# Substitutions in a minibinder against an anti-sigma factor antagonist

The target is an anti-sigma factor antagonist from Rhodospirillales, or possibly one domain of it.

Target sequence: MHTHLESFSDSLVVTLSGRLTFAENGAFRQVVEDLAGSDRLAVVVDLGGLDFMDSAGMGLLLVARDVVAARGGHVSLRAAQGQVARMLRLAKFGDFFTLDFECAQV

Starting binder sequence: SFLKEALEFIFKRAATPEELEEIAENIDFLLQSDDEDDRKAGKKHLKFLADFLEDEAEKNGNDAIKDLLKVVKKKLAALD

Modelled complex:
Amino acid sequence: MHTHLESFSDSLVVTLSGRLTFAENGAFRQVVEDLAGSDRLAVVVDLGGLDFMDSAGMGLLLVARDVVAARGGHVSLRAAQGQVARMLRLAKFGDFFTLDFECAQV
Amino acid sequence: SFLKEALEFIFKRAATPEELEEIAENIDFLLQSDDEDDRKAGKKHLKFLADFLEDEAEKNGNDAIKDLLKVVKKKLAALD
Repeated sequence: MHTHLESFSDSLVVTLSGRLTFAENGAFRQVVEDLAGSDRLAVVVDLGGLDFMDSAGMGLLLVARDVVAARGGHVSLRAAQGQVARMLRLAKFGDFFTLDFECAQV
Repeated sequence: SFLKEALEFIFKRAATPEELEEIAENIDFLLQSDDEDDRKAGKKHLKFLADFLEDEAEKNGNDAIKDLLKVVKKKLAALD
């Protein structure tokens, strides 16, 4: 998993690429710390570079959401596609995040 | 633990037999990975899915859930 964080005047964008799985828990801890330390209320997690995510990886996204929510922020998920988008819809993650990507038709 | 709680939460969200079958297919992808850590994670996911399906089969008696549980248990046995 590769990560990139970029702060803008009104938002923080976290770009994830590769795979988000349980094996990435250690690397994702740094992302969580960076999210907790930001003063940006609008957080965007860009998933367009992910080609695979497991159920534990979805749990890591929920940790990130909780950390941002604890400081009054909000998280949107952007650009998810393929298997990653399917998993997010299957677990109904629209209840926890703003989803900003098109669902692939059947 | 974090893994158990996270997985139970996700499985509960995807409660239909068809959605749980998609989760099982996602786990198969981990089990077939060239990465040993992925295969270990896949085995853990599969164990927790079996536990979840066992509870669901007891509550509802759904035949599709029972059939999926049987498949998942067979896969677990083959890994040992």

Nothing here is measured in an assay; all structures and effects on binding are computed predictions.

## 1. Mutant R13→Y

Problem: The starting binder is the first template, meaning the best design so far. Its R13, in helix 1, hydrogen-bonds to the backbone of target A91 and K92, rests against A91 and F96, and forms a salt bridge with D95. Is R13→Y expected to increase affinity?

Solution: No, a large decrease is expected, and the mutant cannot be placed reliably on the target. Tyrosine probably cannot replace arginine's positive charge and branched, hydrogen-bonding tip.

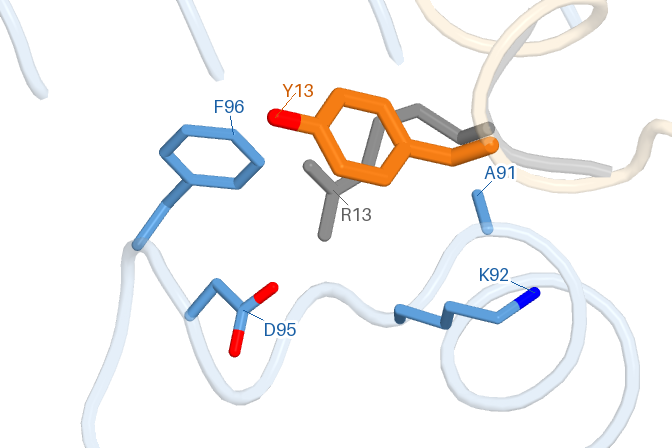
R13→Y laid onto the template's pose near target A91, K92, D95 and F96, with the old side chain gray, the new one orange and target residues blue. The close-ups each come from a single predicted structure, whose polar contacts are dashed; the discussion ignores those that don't recur across predictions.

## 2. Mutant L30→D

Problem: Binder L30, in helix 2, lies against target F52 and D54. Would the L30→D mutant outcompete the template?

Solution: No, it is predicted to lose by a wide margin, with no dependable binding mode. Aspartate likely gives up nonpolar contact with F52 while bringing a negative charge close to D54.

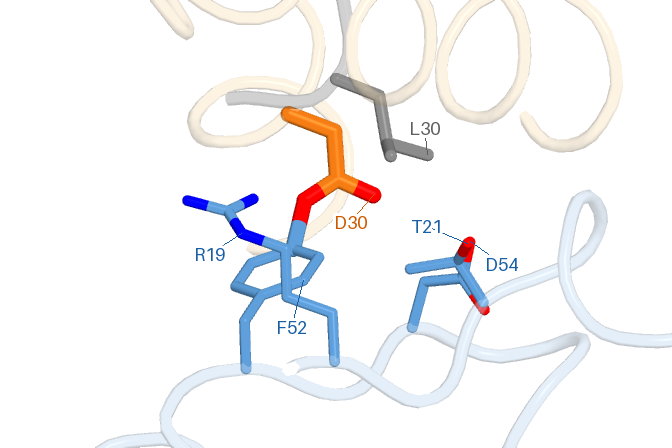
L30→D beside target R19, T21, F52 and D54.

## 3. Mutant I10→Y, R13→K

Problem: In helix 1, binder I10 nestles among target S55, M58, A91 and F93, while R13 engages A91, K92, D95 and F96. Evaluate the effect of I10→Y with R13→K on affinity.

Solution: Predicted affinity falls sharply, and the docking becomes uncertain. Tyrosine may overfill the pocket, and lysine keeps the charge without arginine's hydrogen-bonding geometry. Either could be responsible.

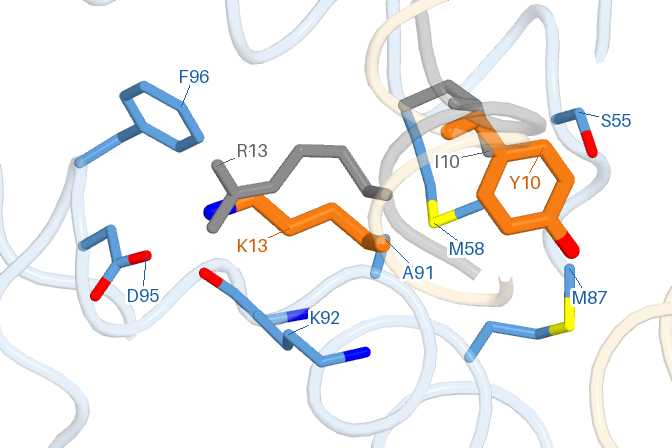
I10→Y and R13→K laid onto the template's pose near target M58, A91, K92 and D95.

## 4. Mutant H45→Q

Problem: Binder H45, in helix 3, only grazes target D54, S55 and A56. Is the binder worse than the template after H45→Q?

Solution: No, it is predicted to bind better. Q45 hydrogen-bonds to target D54, and binder N26 also gains contact with D54. Glutamine's flexible amide seems to reach the carboxylate better than the rigid histidine ring. This mutant becomes the template.

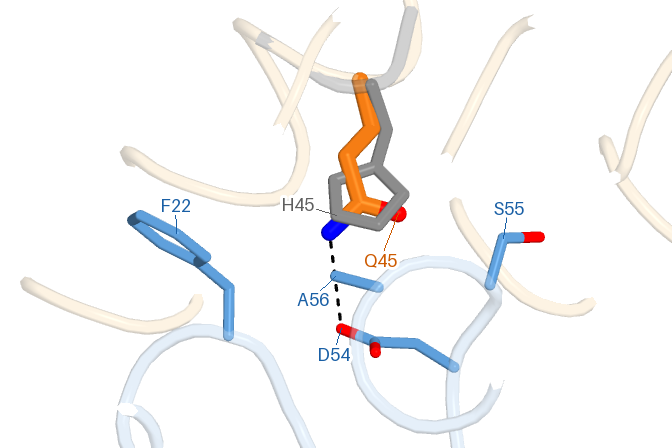
H45→Q beside target F22, D54, S55 and A56.

## 5. Mutant L30→R

Problem: Binder L30 still touches target F52 and D54. Does the L30→R mutant bind more tightly or more loosely than the template?

Solution: Far more loosely, by prediction, and no trustworthy complex emerges. Arginine might pair with D54, but both charges now fare badly here, suggesting that the position needs leucine's nonpolar fit against F52.

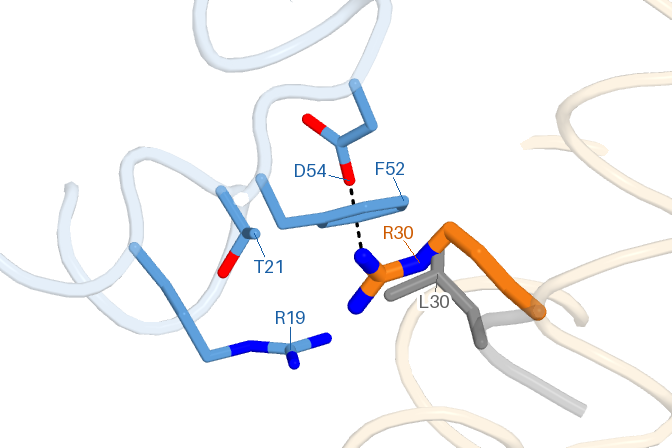
L30→R beside target R19, T21, F52 and D54.

## 6. Mutant F2→L, I10→V

Problem: In helix 1, binder F2 covers target G59, L60 and V63, and I10 sits among S55, M58, A91 and F93. Is binding gained or reduced with F2→L and I10→V?

Solution: Predicted binding is greatly reduced. L2 reaches only target V63, and V10 only M58. Binder L3 and L7 pick up target A56, but binder R13 loses hydrogen bonds to the target backbone and binder I23 leaves target L90. The smaller side chains together probably underfill the surface and let the helix shift.

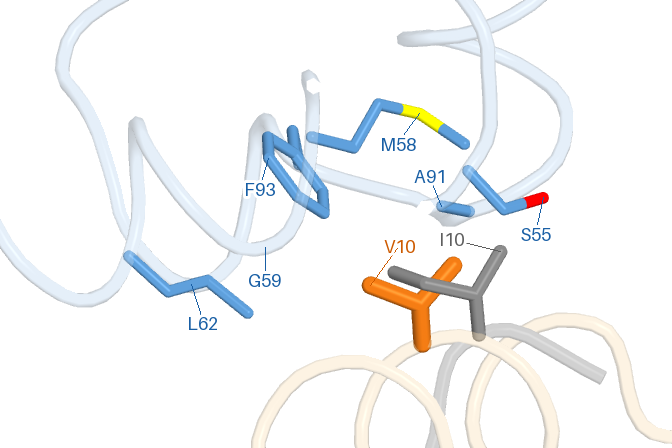
I10→V among target S55, M58, A91 and F93.

## 7. Mutant L30→A, Q45→N

Problem: Binder L30 meets target F52 and D54, and binder Q45 hydrogen-bonds to D54. Are L30→A and Q45→N together expected to increase affinity?

Solution: No, a steep decrease is expected, with the binder's position left unresolved. Alanine may leave a gap beside F52, and asparagine may fall short of D54, but their effects cannot be separated.

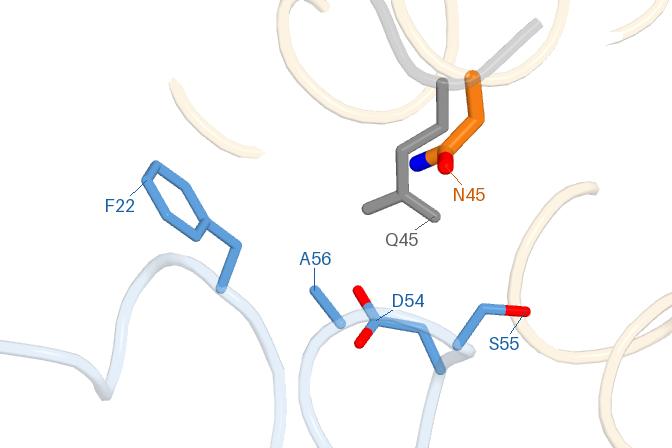
Q45→N laid onto the template's pose near target D54, S55 and A56.

## 8. Mutant F2→L, R13→M

Problem: Binder F2 spans target G59, L60 and V63, and binder R13 bonds to D95 and the A91 and K92 backbone. Would a mutant with F2→L and R13→M outcompete the template?

Solution: No, it is predicted to lose. L2 again touches only target V63. M13 contacts target A91, K92 and F96 and keeps a main-chain hydrogen bond to K92, but arginine's side-chain bonds are gone. Binder L3 gains target A56, and binder I23 loses target L90. Methionine seems to mimic only arginine's nonpolar stem, though F2→L may share the cost.

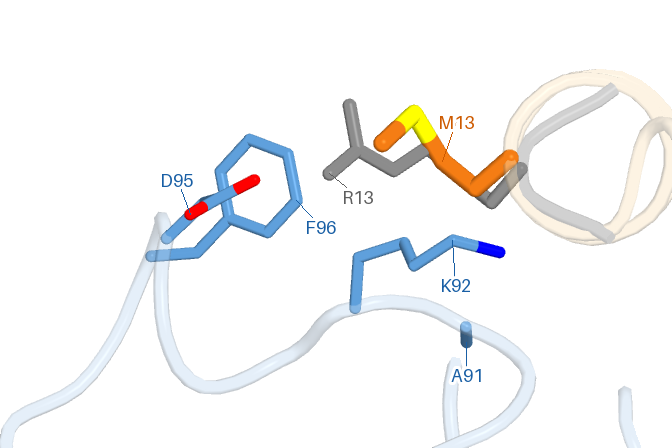
R13→M beside target A91, K92, D95 and F96.

## 9. Mutant D38→W

Problem: Binder D38, in helix 3, forms a salt bridge with target R19. Evaluate the effect of D38→W on affinity.

Solution: Predicted affinity decreases. W38 leans on target R19 and F52, while binder L7 gains target A56 and binder F2 loses target G59. The ring's added contact apparently does not repay the lost charge pair.

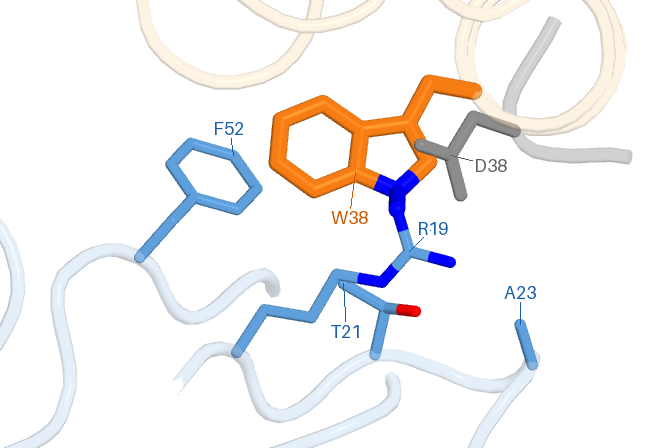
D38→W beside target R19, T21, A23 and F52.

## 10. Mutant A14→M

Problem: Binder A14, in the loop after helix 1, just brushes target L90 and K92. Is the binder worse than the template after A14→M?

Solution: Yes, it is predicted to bind much worse. M14 presses against target L90 and A91, while binder I23 loses L90. The longer side chain may wedge into a space that has little room to spare.

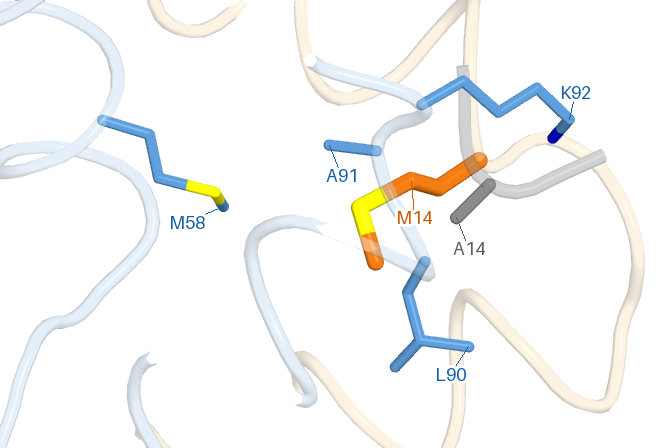
A14→M beside target M58, L90, A91 and K92.

## 11. Mutant N26→Y

Problem: Binder N26, in helix 2, contacts target F52, D54 and M87 and hydrogen-bonds to the M53 backbone. Does the N26→Y mutant bind more tightly or more loosely than the template?

Solution: Much more loosely in the model. Y26 lies against target Q83 and M87, without the backbone bond. Binder I23 loses target L90, and binder L3 gains target A56. The ring is probably too large for a site suited to a compact amide.

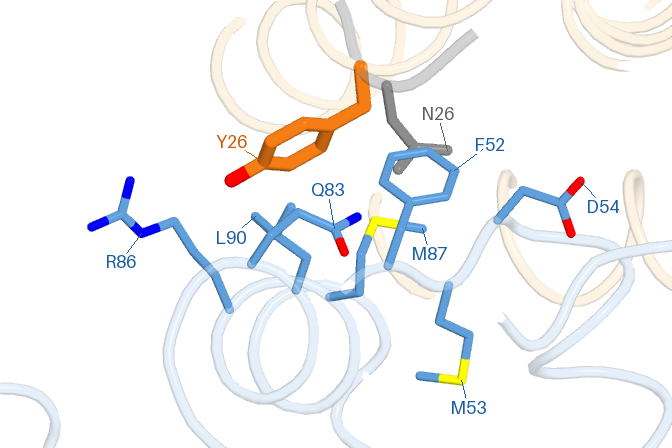
N26→Y near target F52, M53, Q83 and M87.

## 12. Mutant E19→F, D38→I

Problem: Binder E19, in helix 2, touches target L90 and pairs with K92, while binder D38 pairs with target R19. Is binding gained or reduced with E19→F and D38→I?

Solution: Reduced, according to the prediction. F19 meets target M87, L90 and A91, and I38 meets A23. Among smaller shifts, binder R13 loses its hydrogen bonds with target K92, and binder N26 gains one to target Q83. Trading salt bridges for nonpolar contact seems unprofitable, although neither substitution is isolated.

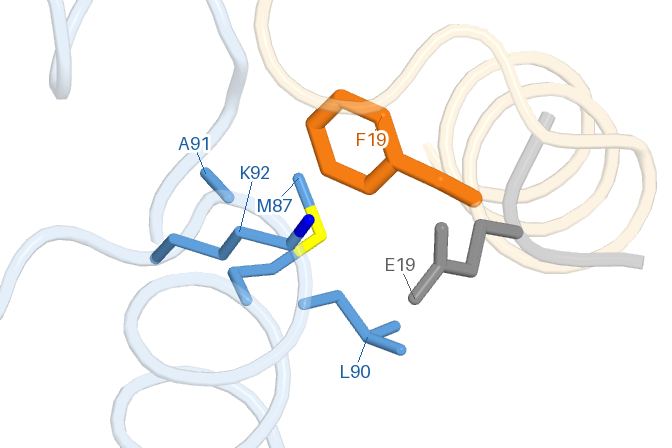
E19→F beside target M87, L90, A91 and K92.

## 13. Mutant L3→R, L7→F

Problem: In helix 1, binder L3 touches target F22 and binder L7 touches target S55. Are L3→R and L7→F together expected to increase affinity?

Solution: No, a large decrease is expected. R3 makes no lasting contact, and F7 sits against target S55 and A56. Despite some new contacts elsewhere, binder F2, I23 and N26 lose target V63, L90 and D54, respectively. Lost packing against F22, crowding by the new ring, or both may be responsible.

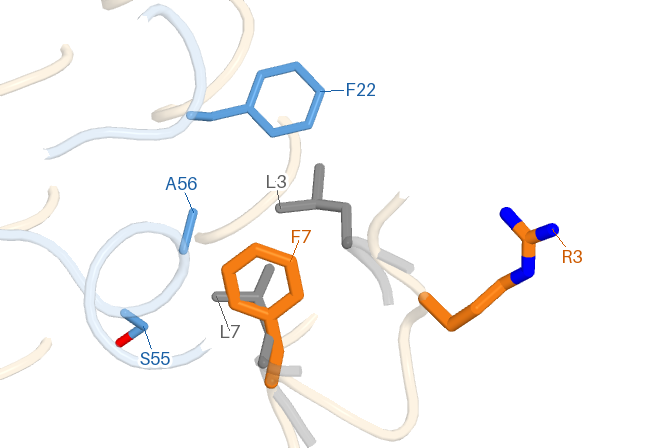
L3→R and L7→F beside target F22, S55 and A56.

## 14. Mutant E22→Q, N26→R

Problem: In helix 2, binder E22 forms a salt bridge with target R86, and binder N26 bonds to the target's M53 backbone. Would a mutant with E22→Q and N26→R outcompete the template?

Solution: No, it is predicted to fall far behind, and it finds no convincing placement. Removing an acid and adding a long base near R86 could cause both repulsion and crowding.

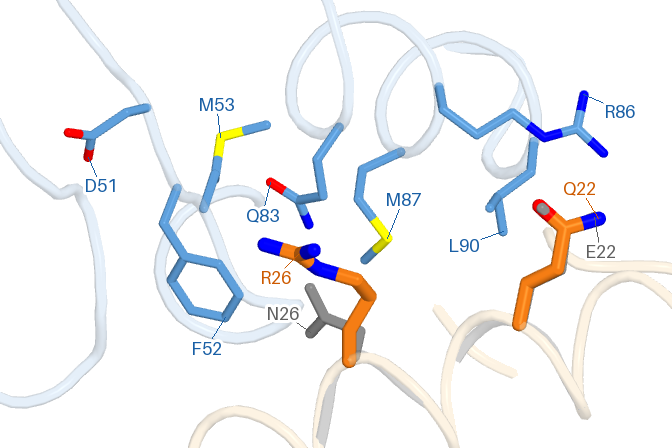
E22→Q and N26→R laid onto the template's pose near target F52, M53, R86 and M87.

## 15. Mutant N26→L, F29→Y

Problem: Binder N26 hydrogen-bonds to the target's M53 backbone, and F29, a turn further along helix 2, rests on target F52. Evaluate the effect of N26→L with F29→Y on affinity.

Solution: Computed affinity drops steeply, and the bound arrangement is uncertain. Leucine is close to asparagine in size but cannot make its side-chain hydrogen bond. That loss fits the other position 26 mutants, though tyrosine's hydroxyl may also contribute.

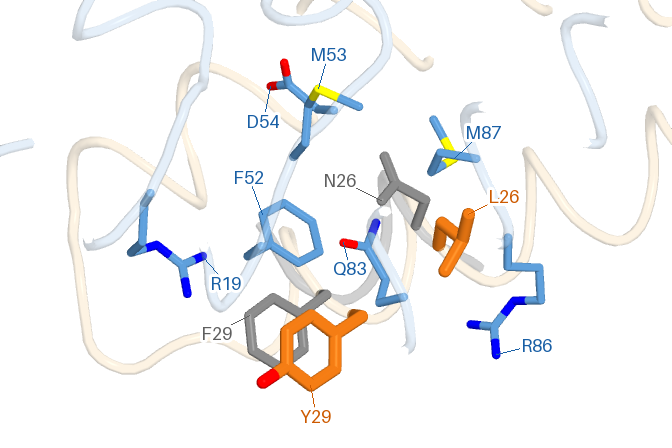
N26→L and F29→Y near target R19, F52, M53 and M87.

## 16. Mutant L3→A

Problem: Binder L3 lies against target F22. Is the binder worse than the template after L3→A?

Solution: Yes, it is predicted to bind worse. A3 still touches F22, and binder L7 gains target A56, so the contacts alone do not explain the decline. A methyl group presumably covers less of the aromatic ring.

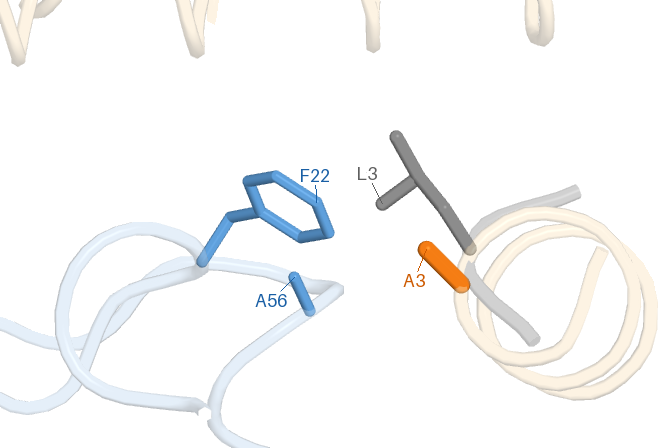
L3→A beside target F22 and A56.

## 17. Mutant L7→S, A41→N

Problem: Binder L7 touches target S55, while binder A41, in helix 3, makes no persistent contact. Does a mutant with L7→S and A41→N bind more tightly or more loosely than the template?

Solution: Much more tightly, by prediction. S7 only skims target S55, and N41 reaches target F22. Binder S33 now hydrogen-bonds to target R19, and binder D38 contacts and hydrogen-bonds to target T21. Less bulk at 7 and more reach at 41 may let the binder settle closer to these residues, but neither substitution can be credited alone. This mutant becomes the template.

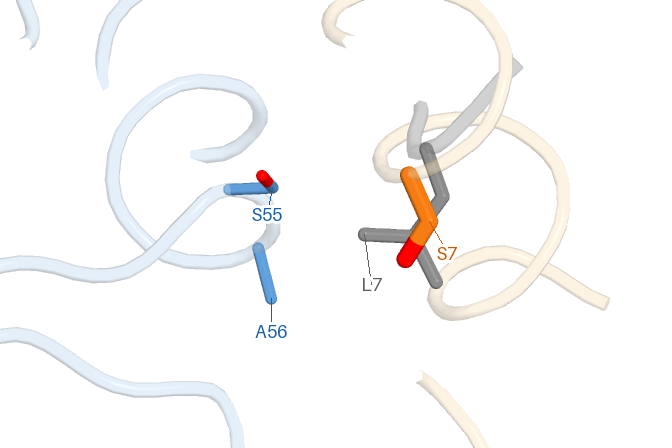
L7→S beside target S55 and A56.

## 18. Mutant D55→E, K74→A

Problem: Binder D55, in helix 3, and binder K74, in helix 4, have no regular partner on the target. Is binding gained or reduced with D55→E and K74→A?

Solution: Neither; predicted binding is about the same. Both new residues also stay clear of the target, which likely explains the indifference. The template is kept.

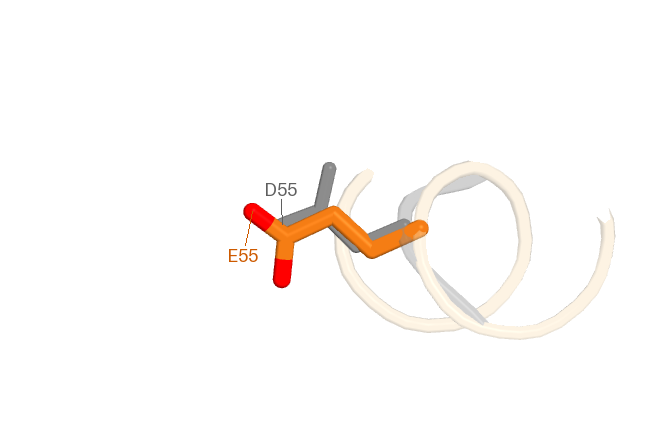
D55→E in the binder, with no target residue near enough to draw.

## What this target wants from a binder

The best design is mutant 17, which carries L7→S, A41→N and H45→Q. It is predicted to bind far better than the starting binder, with a confidently modelled interface.

Final binder sequence: SFLKEASEFIFKRAATPEELEEIAENIDFLLQSDDEDDRKNGKKQLKFLADFLEDEAEKNGNDAIKDLLKVVKKKLAALD

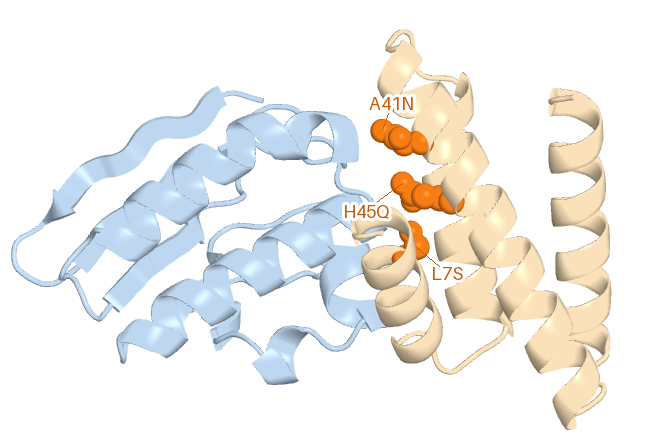
The final complex, with the target pale blue, the binder pale orange and side chains that differ from the start as orange spheres.

In binder helix 1, the predictions favor well-fitted nonpolar side chains: F2 over target G59, L60 and V63, L3 against F22, and I10 between M58 and F93. Binder F9 also contacts target L62 and F96, though it is never varied. Position 13 appears to need arginine for the target backbone and D95, and position 14 does better small.

In helix 2, they favor asparagine at 26 for the target's M53 backbone and leucine at 30 against F52. Binder F29 adds contact with F52, and binder E19, E22 and I23 surround target L90. Further along, they favor aspartate at 38 for target R19 and T21, glutamine at 45 for D54, and asparagine at 41 paired with serine at 7.

The predictions argue against charge at binder position 30, bulk at 14 or 26, shrinking the nonpolar anchors, and exchanging salt bridges or backbone hydrogen bonds for extra nonpolar contact.